The target is a MaoC-like domain-containing protein from Chloroflexota.

Target sequence: MEYLEDQEEKRIQALEPGDKFTTRWGTMSEGMIDSFVRLLGLDHPLFLSDEYAKKLGFKSRVSTGILTFGYMMGLLYKAGLLRDGIYMGTDKCTHRLPVFPGDMIRGEIELLDKRVTSKGDRIVVHYHWQVRNQNDEIVSDGINTCMFPATW

Starting minibinder sequence: MTEEEKLYEKIVSFAKKIVRESPDVKDEEIKKILAKNQIEYAKNKKGIDLSDKFDELLEILLNV

In silico complex, binder last:
């Protein structure tokens, strides 16, 4: 069992609108793409074949945008920001650049607003997220809605 | 500083940050891939050939 890494654990409930956070970096591995495609049956040749992808002008096969988003969410969970939250949805998700096997990504978020529900026992949060690659480029972005306990 | 030197300094700084911020990255092969990617990016996106800097960049990343 590895040591729990000493992190500045911040919960999204303690943030104010305009506050920004970044995750650690993660590698989009070949195996991760293969496993995700198999799990979901997303067997489009673009995700499986370098030859097919090269005919379309890419340097290699690409990861799915859905996997890029899911991996970013996992990085946010490791940072502790989403603890106790219930993910409710995503608006305006856009995939802007391809992510290739071996690329590294991180999530970057900005809190847009938060409000207490009418019963006072939950808070609803909207945050903008973006995925940045190892070349300092934004590859995807969107807005998430999440619900948390009102106490933290 | 030349444009080439400015770009290389930015690449070194950013790549070192990536290595420091990547949990459990001990794999020299991952650092090689990162270094290769940076050289390819410089050529493909900035039109600057930094191929002669690959070994130096990799050595820097191995010592982060």
């Amino acid at each position: 069992m590895e040591y729990l890494e000493d992190q500045e654990e911040k919960r999204i409930q303690a943030l104010e609108p305009g506050d920004k956070f970044t995750t650690r970096w993660g590698t989009m591995s070949e195996g991760m793409i293969d496993s995700f495609v198999r799990l979901l049956g997303l067997d489009h040749p673009l995700f499986l074949s370098d030859e097919y992808a090269k005919k379309l002008g890419f340097k290699s096969r690409v990861s799915t945008g859905i996997l890029t988003f899911g991996y970013m969410m996992g990085l946010l969970y490791k940072a502790g920001l989403l603890r106790d939250g219930i993910y409710m949805g995503t608006d305006k998700c856009t995939h802007r650049l391809p992510v290739f096997p071996g690329d590294m990504i991180r999530g970057e978020i900005e809190l847009l607003d938060k409000r207490v529900t009418s019963k006072g026992d939950r808070i609803v949060v909207h945050y903008h997220w973006q995925v940045r690659n190892q070349n300092d480029e934004i590859v995807s972005d969107g807005i998430n809605t999440c619900m948390f306990p009102a106490t933290w | 500083m030349t444009e080439e030197e400015k770009l290389y300094e930015k690449i070194v700084s950013f790549a070192k940050k990536i290595v420091r911020e990547s949990p459990d990255v001990k794999d020299e092969e991952i650092k090689k891939i990162l270094a290769k990617n940076q050289i390819e990016y410089a050529k493909n996106k900035k039109g600057i050939d930094l191929s002669d800097k690959f070994d130096e960049l990799l050595e820097i990343l191995l010592n982060v």

Every structure and binding effect here is a model's prediction, and none should be taken as an experimental finding.

Our first mutant, S22A+Y41F+K45F, has lower predicted affinity than the starting design. It removes hydroxyls from the binder's loop and second helix, and trades a charge on that helix for an aromatic ring. The model cannot place either design reliably on the target, so we have no contacts to explain the drop. The starting design remains the current lead.

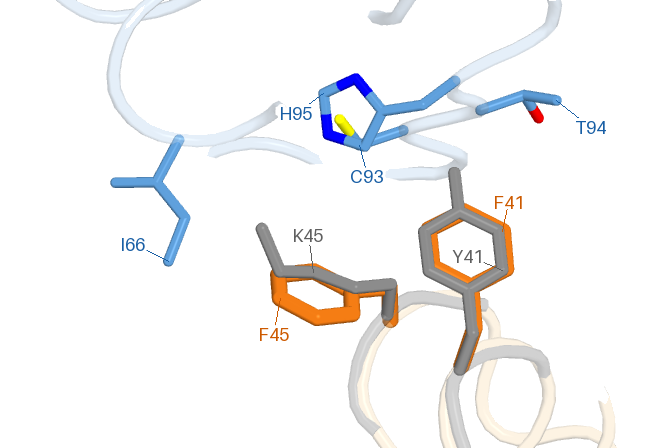
Y41F and K45F near target I66, C93, T94 and H95, with the old binder laid onto the new pose; in close-ups, old side chains are gray, new ones orange and target residues blue. Each close-up shows one of several predicted models, with close polar atoms joined by dashes; the text follows the consensus of the predictions, so the two can differ.

Given S22I alone, the model expects diminished binding. A small polar loop residue becomes branched and hydrophobic, but the binder's position is still uncertain, and the reason for the loss stays open.

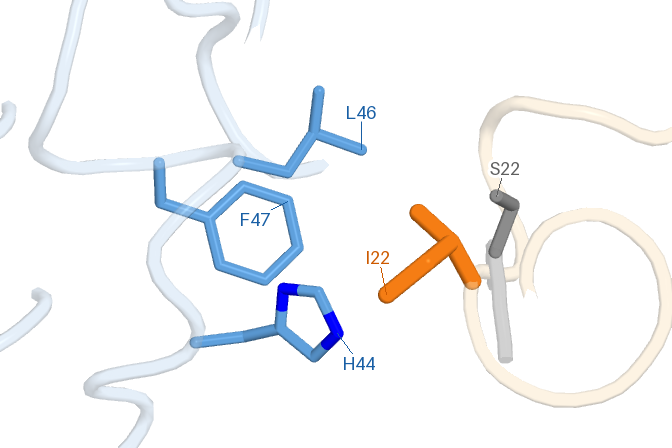
S22I near target H44, L46 and F47, with the old binder laid onto the new pose.

For N37R+Y41H, both in the second helix, the prediction is improved binding. Where there was no reliable pose, we now have an interface to read. Binder R37 forms a salt bridge with target D103, hydrogen-bonds to the backbone of P101 and rests against Q134, while its own backbone bonds to N135. It also sits near the like charge of target K59. Binder H41 lies against target N135 and E137. Arginine's reach and hydrogen-bond donors plausibly suit this polar patch, though the two substitutions share the credit. This becomes the current lead.

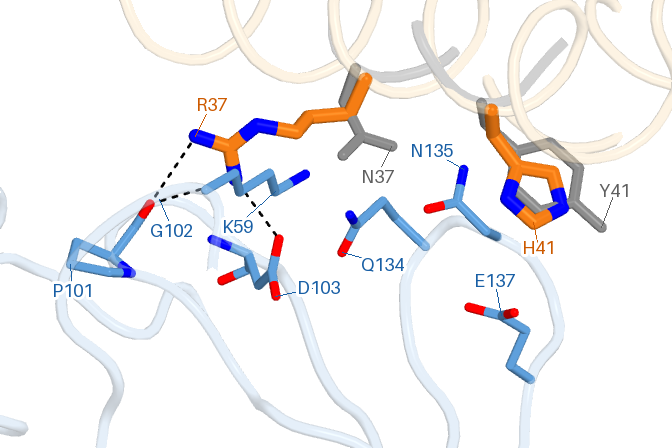
N37R and Y41H among target K59, P101, D103, Q134, N135 and E137.

Mutant E21K+S22Y+L34M has far lower predicted affinity, and no dependable pose. In the current lead, E21 on the binder's first helix makes a salt bridge with target R106 and bonds to W25 through both backbone and side chain. Binder S22 only grazes target W25 and M104, and L34 sits against M104 and Q134. Putting a positive charge beside R106 is a likely problem, but the other substitutions may contribute.

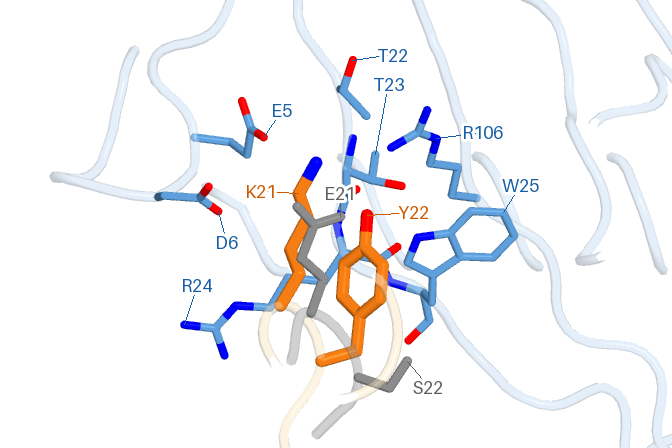
E21K and S22Y laid onto the earlier pose, near target E5, R24, W25 and R106.

With E21L+V25W+R37N, we expect greatly diminished binding, and again the placement becomes uncertain. The binder gives up the charges that paired with target R106 and D103. It also puts a bulky tryptophan in its loop, where V25 fitted against target M104. Any of these could be costly.

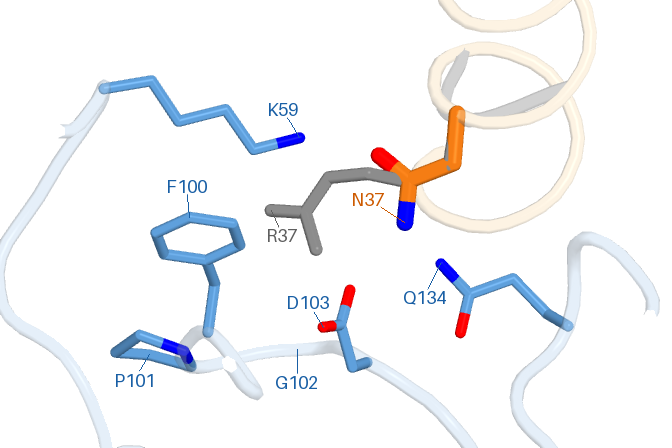
R37N laid onto the earlier pose, near target K59, P101, D103 and Q134.

The call for I30V+I33T is stronger predicted binding. Both side chains, in the second helix, get smaller. I30 only brushed target T27, whereas V30 settles against M104, and T33 keeps the contact that I33 had with G102. Perhaps less bulk lets the helix sit more snugly on this target strand. We carry both substitutions forward.

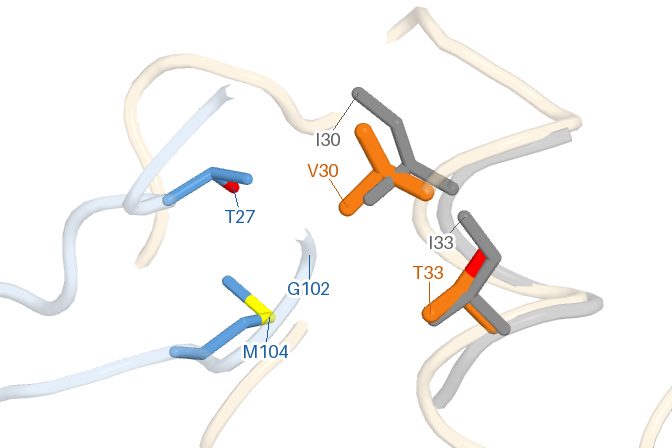
I30V and I33T beside target T27, G102 and M104.

Mutant R37P+H41Q falls far below the current lead in predicted affinity and cannot be docked with confidence. Proline cannot replace arginine's bonds to target D103 and P101, and it tends to disrupt a helix. Glutamine meanwhile replaces the ring that lay against target N135 and E137, so we cannot apportion the loss.

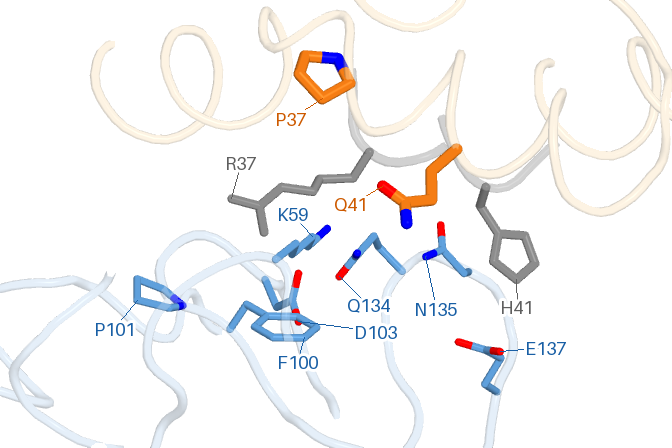
R37P and H41Q laid onto the earlier pose, near target P101, D103, Q134, N135 and E137.

Given E21I+R37K, the model expects much weaker binding and finds no trustworthy pose. Lysine keeps the positive charge facing target D103, though without arginine's flat, branched hydrogen-bonding group. Isoleucine cannot form a salt bridge with target R106, so this is no clean test of lysine against arginine.

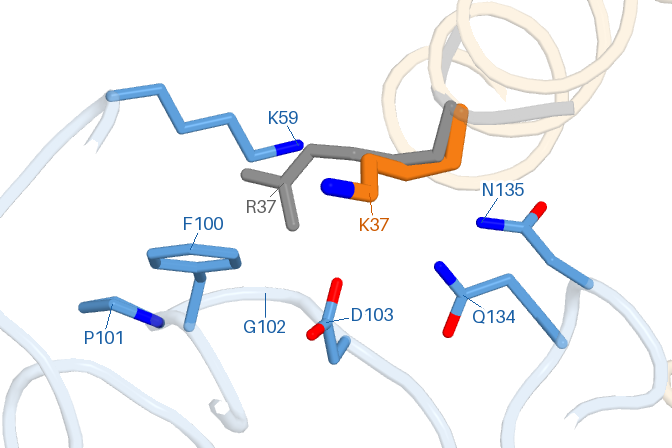
R37K laid onto the earlier pose, near target K59, P101, D103 and Q134.

For F14R, in the first helix, the prediction is weakened binding. The phenylalanine lay against target W25, Q134 and D136. Arginine stays against D136 and adds a hydrogen bond to the backbone of Q134, but loses touch with W25. In this setting, the new bond apparently does not repay the lost aromatic packing. We keep F14.

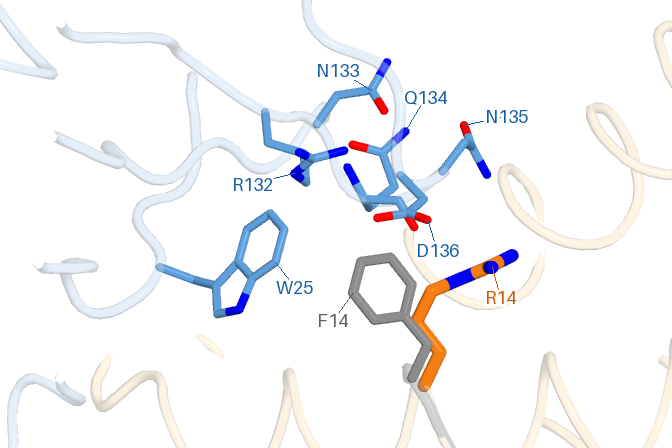
F14R beside target W25, Q134 and D136.

Mutant E21R+L34F has far lower predicted affinity, and the binder adopts a different pose. Position 21 leaves target W25 and R106 to form a salt bridge with E16 and touch P17. Position 34 leaves target M104 and Q134 for V116, G120 and I123, with a backbone bond to G120. Charge reversal or added bulk may have made the earlier site unfavorable, and the new contacts do not appear to compensate.

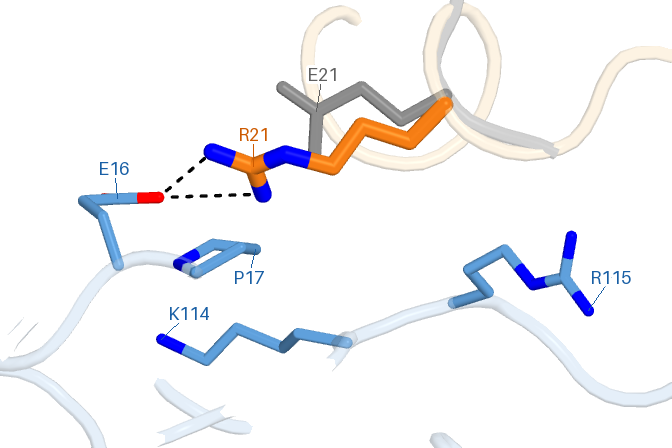
E21R near target E16 and P17, with the old binder laid onto the new pose.

With F14H+I18W+Q38Y, expected binding is sharply diminished, and the pose is no longer reliable. F14 and I18 had both covered target W25 and Q134, with I18 also touching M104, while Q38 bonded to the backbone of Q134. Larger rings at 18 and 38 may crowd this surface, and histidine at 14 offers less hydrophobic cover.

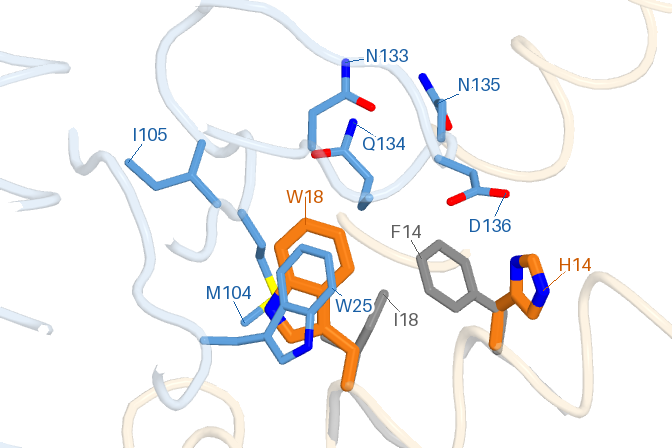
F14H and I18W laid onto the earlier pose, near target W25, M104, Q134 and D136.

The call on K17F+H41F is much weaker predicted binding, with no settled placement. Binder K17 sat near the like charge of target R106, so removing it might seem helpful. However, position 41 also loses its polar ring beside target N135 and E137. That may matter, but the contacts cannot tell us which substitution is responsible.

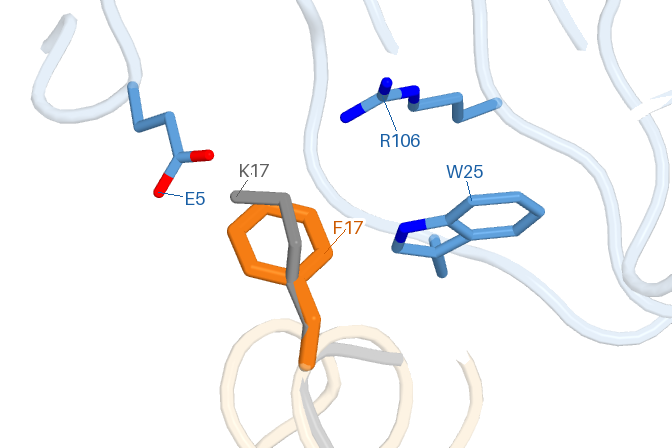
K17F laid onto the earlier pose, near target E5, W25 and R106.

Mutant P23Y, in the binder's loop, has higher predicted affinity. Proline only skimmed target W25. Tyrosine reaches target R24 and the helix residues L75 and K78, and its backbone hydrogen-bonds to the backbone of W25. Unlike proline, it has a backbone NH to offer, so the gain may come from both the ring and the main chain. Although binder E21 loses its side-chain bond to W25, this is the new current lead.

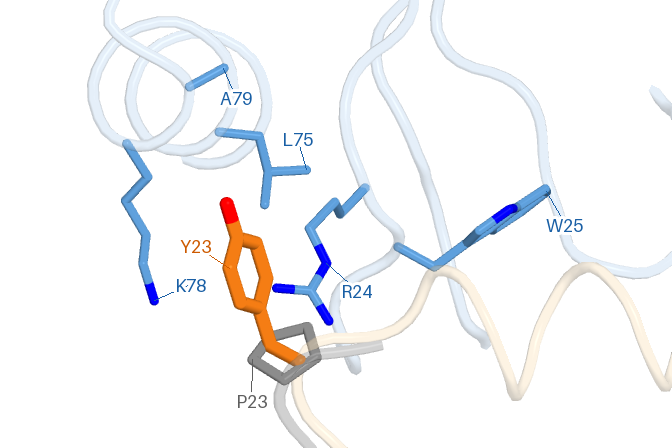
P23Y beside target R24, W25, L75 and K78.

Given R20E+S22E, the model expects greatly diminished binding. Position 20 was only in light contact with the target and remains so. Position 22 gives up a backbone hydrogen bond to target R24, but now lies against W25 and M104 and bonds to T27. Binder D24 even gains a salt bridge with target K78. These contacts do not explain so large a loss, though clustering acids around binder E21 and D24 could be unfavorable.

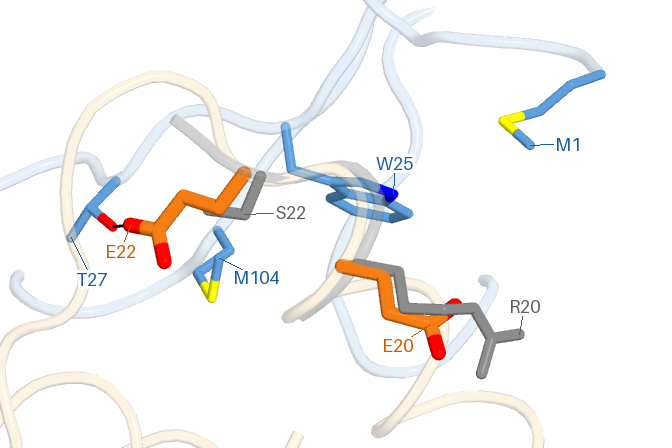
S22E and R20E with target M1, W25, T27 and M104.

For N44D, in the second helix, predicted binding is essentially unchanged. Asparagine had no steady partner, and aspartate only just reaches target K59, without a salt bridge. Binder R37 is no longer close to that lysine, but with no clear benefit, the current lead stays.

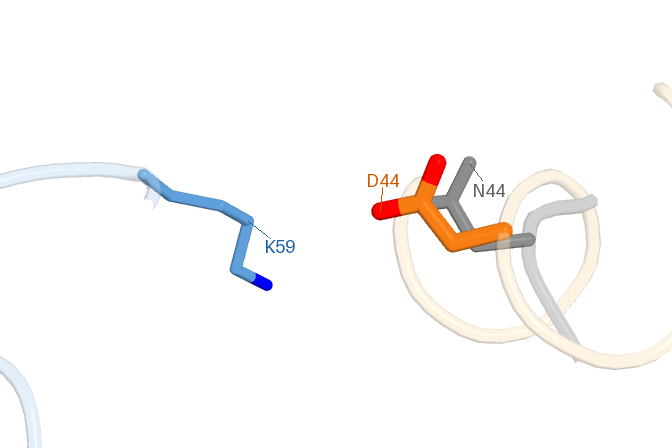
N44D near target K59.

Mutant F14R+Q38L+N44D has higher predicted affinity. Remember that F14R alone was unfavorable and N44D alone about neutral. This time, R14 gives up phenylalanine's contact with target W25 for a salt bridge with D136 and hydrogen bonds to the backbones of N133 and Q134. D44 now forms a salt bridge with target K59. L38 rests against Q134 instead of bonding to its backbone, and binder R37 loses its backbone bond to N135. Leucine may let the charged residues seat better, but it is not tested alone. We carry all three forward.

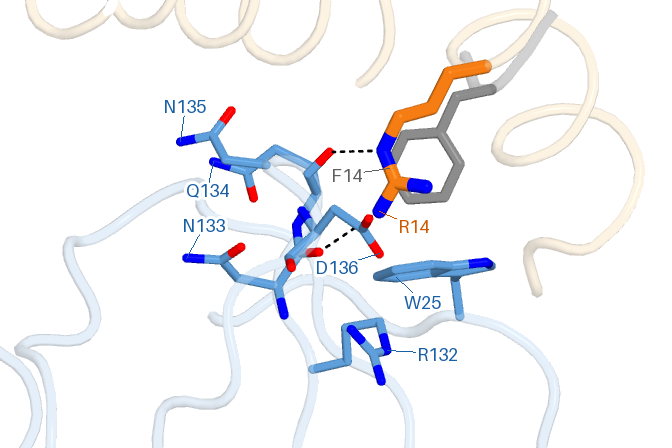
F14R beside target N133, Q134 and D136.

With E21F+S22G+D24N, we expect far weaker binding, and the model can no longer place the binder securely. Phenylalanine removes the salt bridge to target R106, even as it relieves a like charge near target E5. Glycine may loosen the loop, where S22 made only glancing contacts. Asparagine alters binder D24, which bonded to both the side chain and backbone of target T27. The causes cannot be separated.

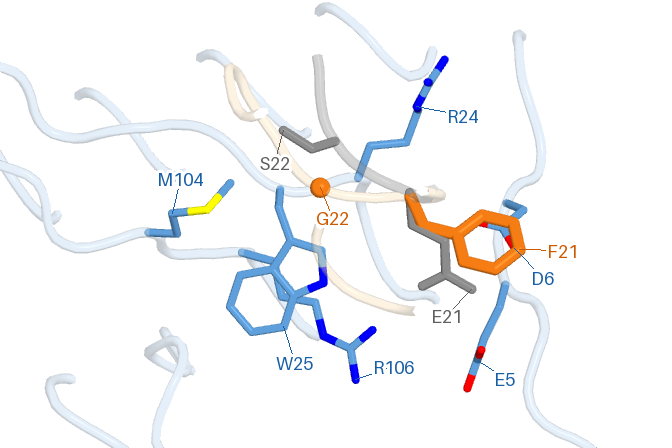
E21F and S22G laid onto the earlier pose, near target E5, R24, W25, M104 and R106.

The prediction for R14K+K17W is greatly weakened binding. Lysine at 14 keeps the salt bridge with target D136 but loses the backbone bonds to N133 and Q134. Where K17 just brushed target E5, tryptophan presses against W25 and R106. Binder E21 switches its salt bridge from R106 to R24, and binder V30 and L34 both lose M104. This suggests the interface has shifted, trading established contacts for less useful ones.

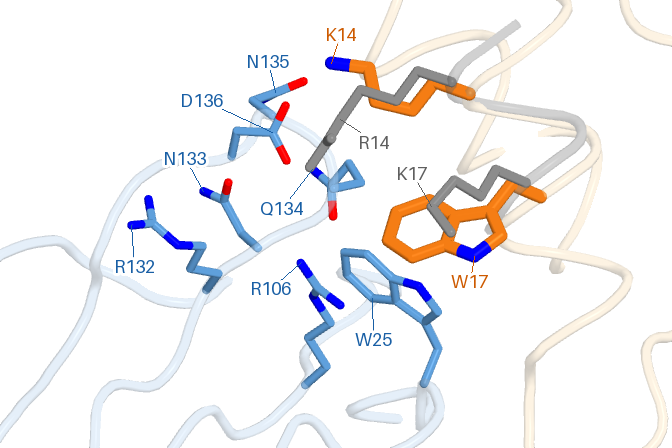
R14K and K17W with target W25, R106, N133, Q134 and D136.

Mutant Y23P+H41Y, which restores two starting residues, has far lower predicted affinity. Proline still touches target R24 but loses L75, K78 and the backbone bond to W25. Tyrosine at 41 stays against target N135 and E137, without histidine's hydrogen bond to N135. Binder V25 takes up contact with target M104 as V30 loses it, and binder D24 loses a bond to T27. This fits the earlier gain from Y23, although position 41 may share the cost.

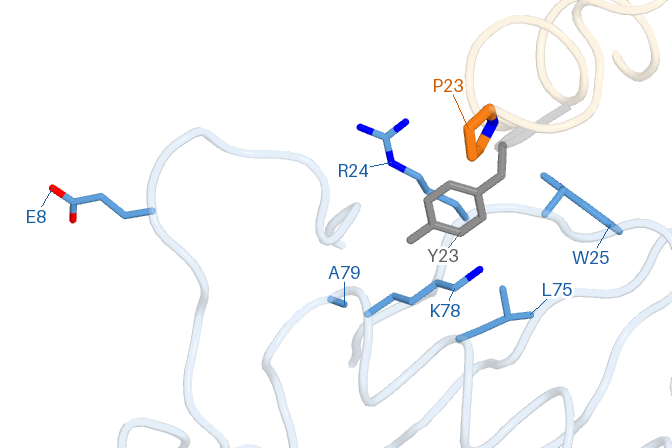
Y23P beside target R24, W25, L75 and K78.

The best design overall therefore carries F14R+P23Y+I30V+I33T+N37R+Q38L+Y41H+N44D. Its predicted binding is far better than that of the starting design, and the model is confident in its interface.

Final minibinder sequence: MTEEEKLYEKIVSRAKKIVRESYDVKDEEVKKTLAKRLIEHAKDKKGIDLSDKFDELLEILLNV

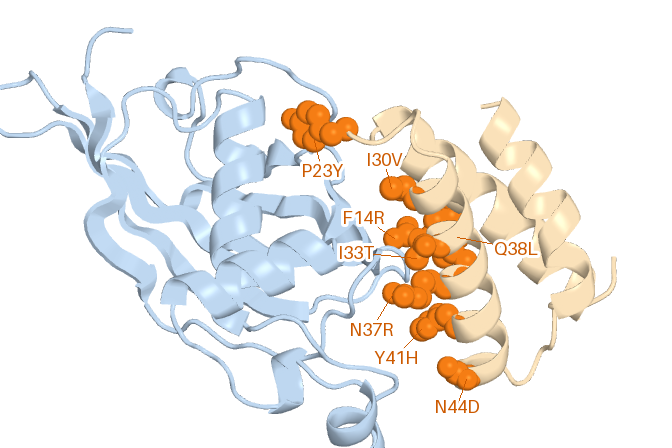
The final complex, with the target pale blue, the binder pale orange and side chains that differ from the start as orange spheres.

So what does this target want? The predictions favor a compact, mostly hydrophobic center, with binder I18, V30, L34 and L38 covering target W25, M104 and Q134 between them, and a small residue, T33, against G102. In the binder's loop, they favor tyrosine at 23, reaching target R24, L75 and K78 while pairing with the backbone of W25. That is the clearest gain from a single substitution. Next to it, binder D24 supplies hydrogen bonds to target T27.

Around this center, the predictions favor matched charges: binder E21 with target R106, R37 with D103, R14 with D136, and D44 with K59. Both arginines also bond to the target's backbone, and binder H41 offers a polar ring to N135 and E137. R14 and D44 are favored only as a set with L38.

The predictions argue against proline at 23, added acids at 20 and 22 together, and bulky aromatics at 17, 18 or 34. Every mutant that replaces E21 or R37 also fares far worse. Most of these warnings come from combined substitutions, so they leave the cost of each individual change uncertain.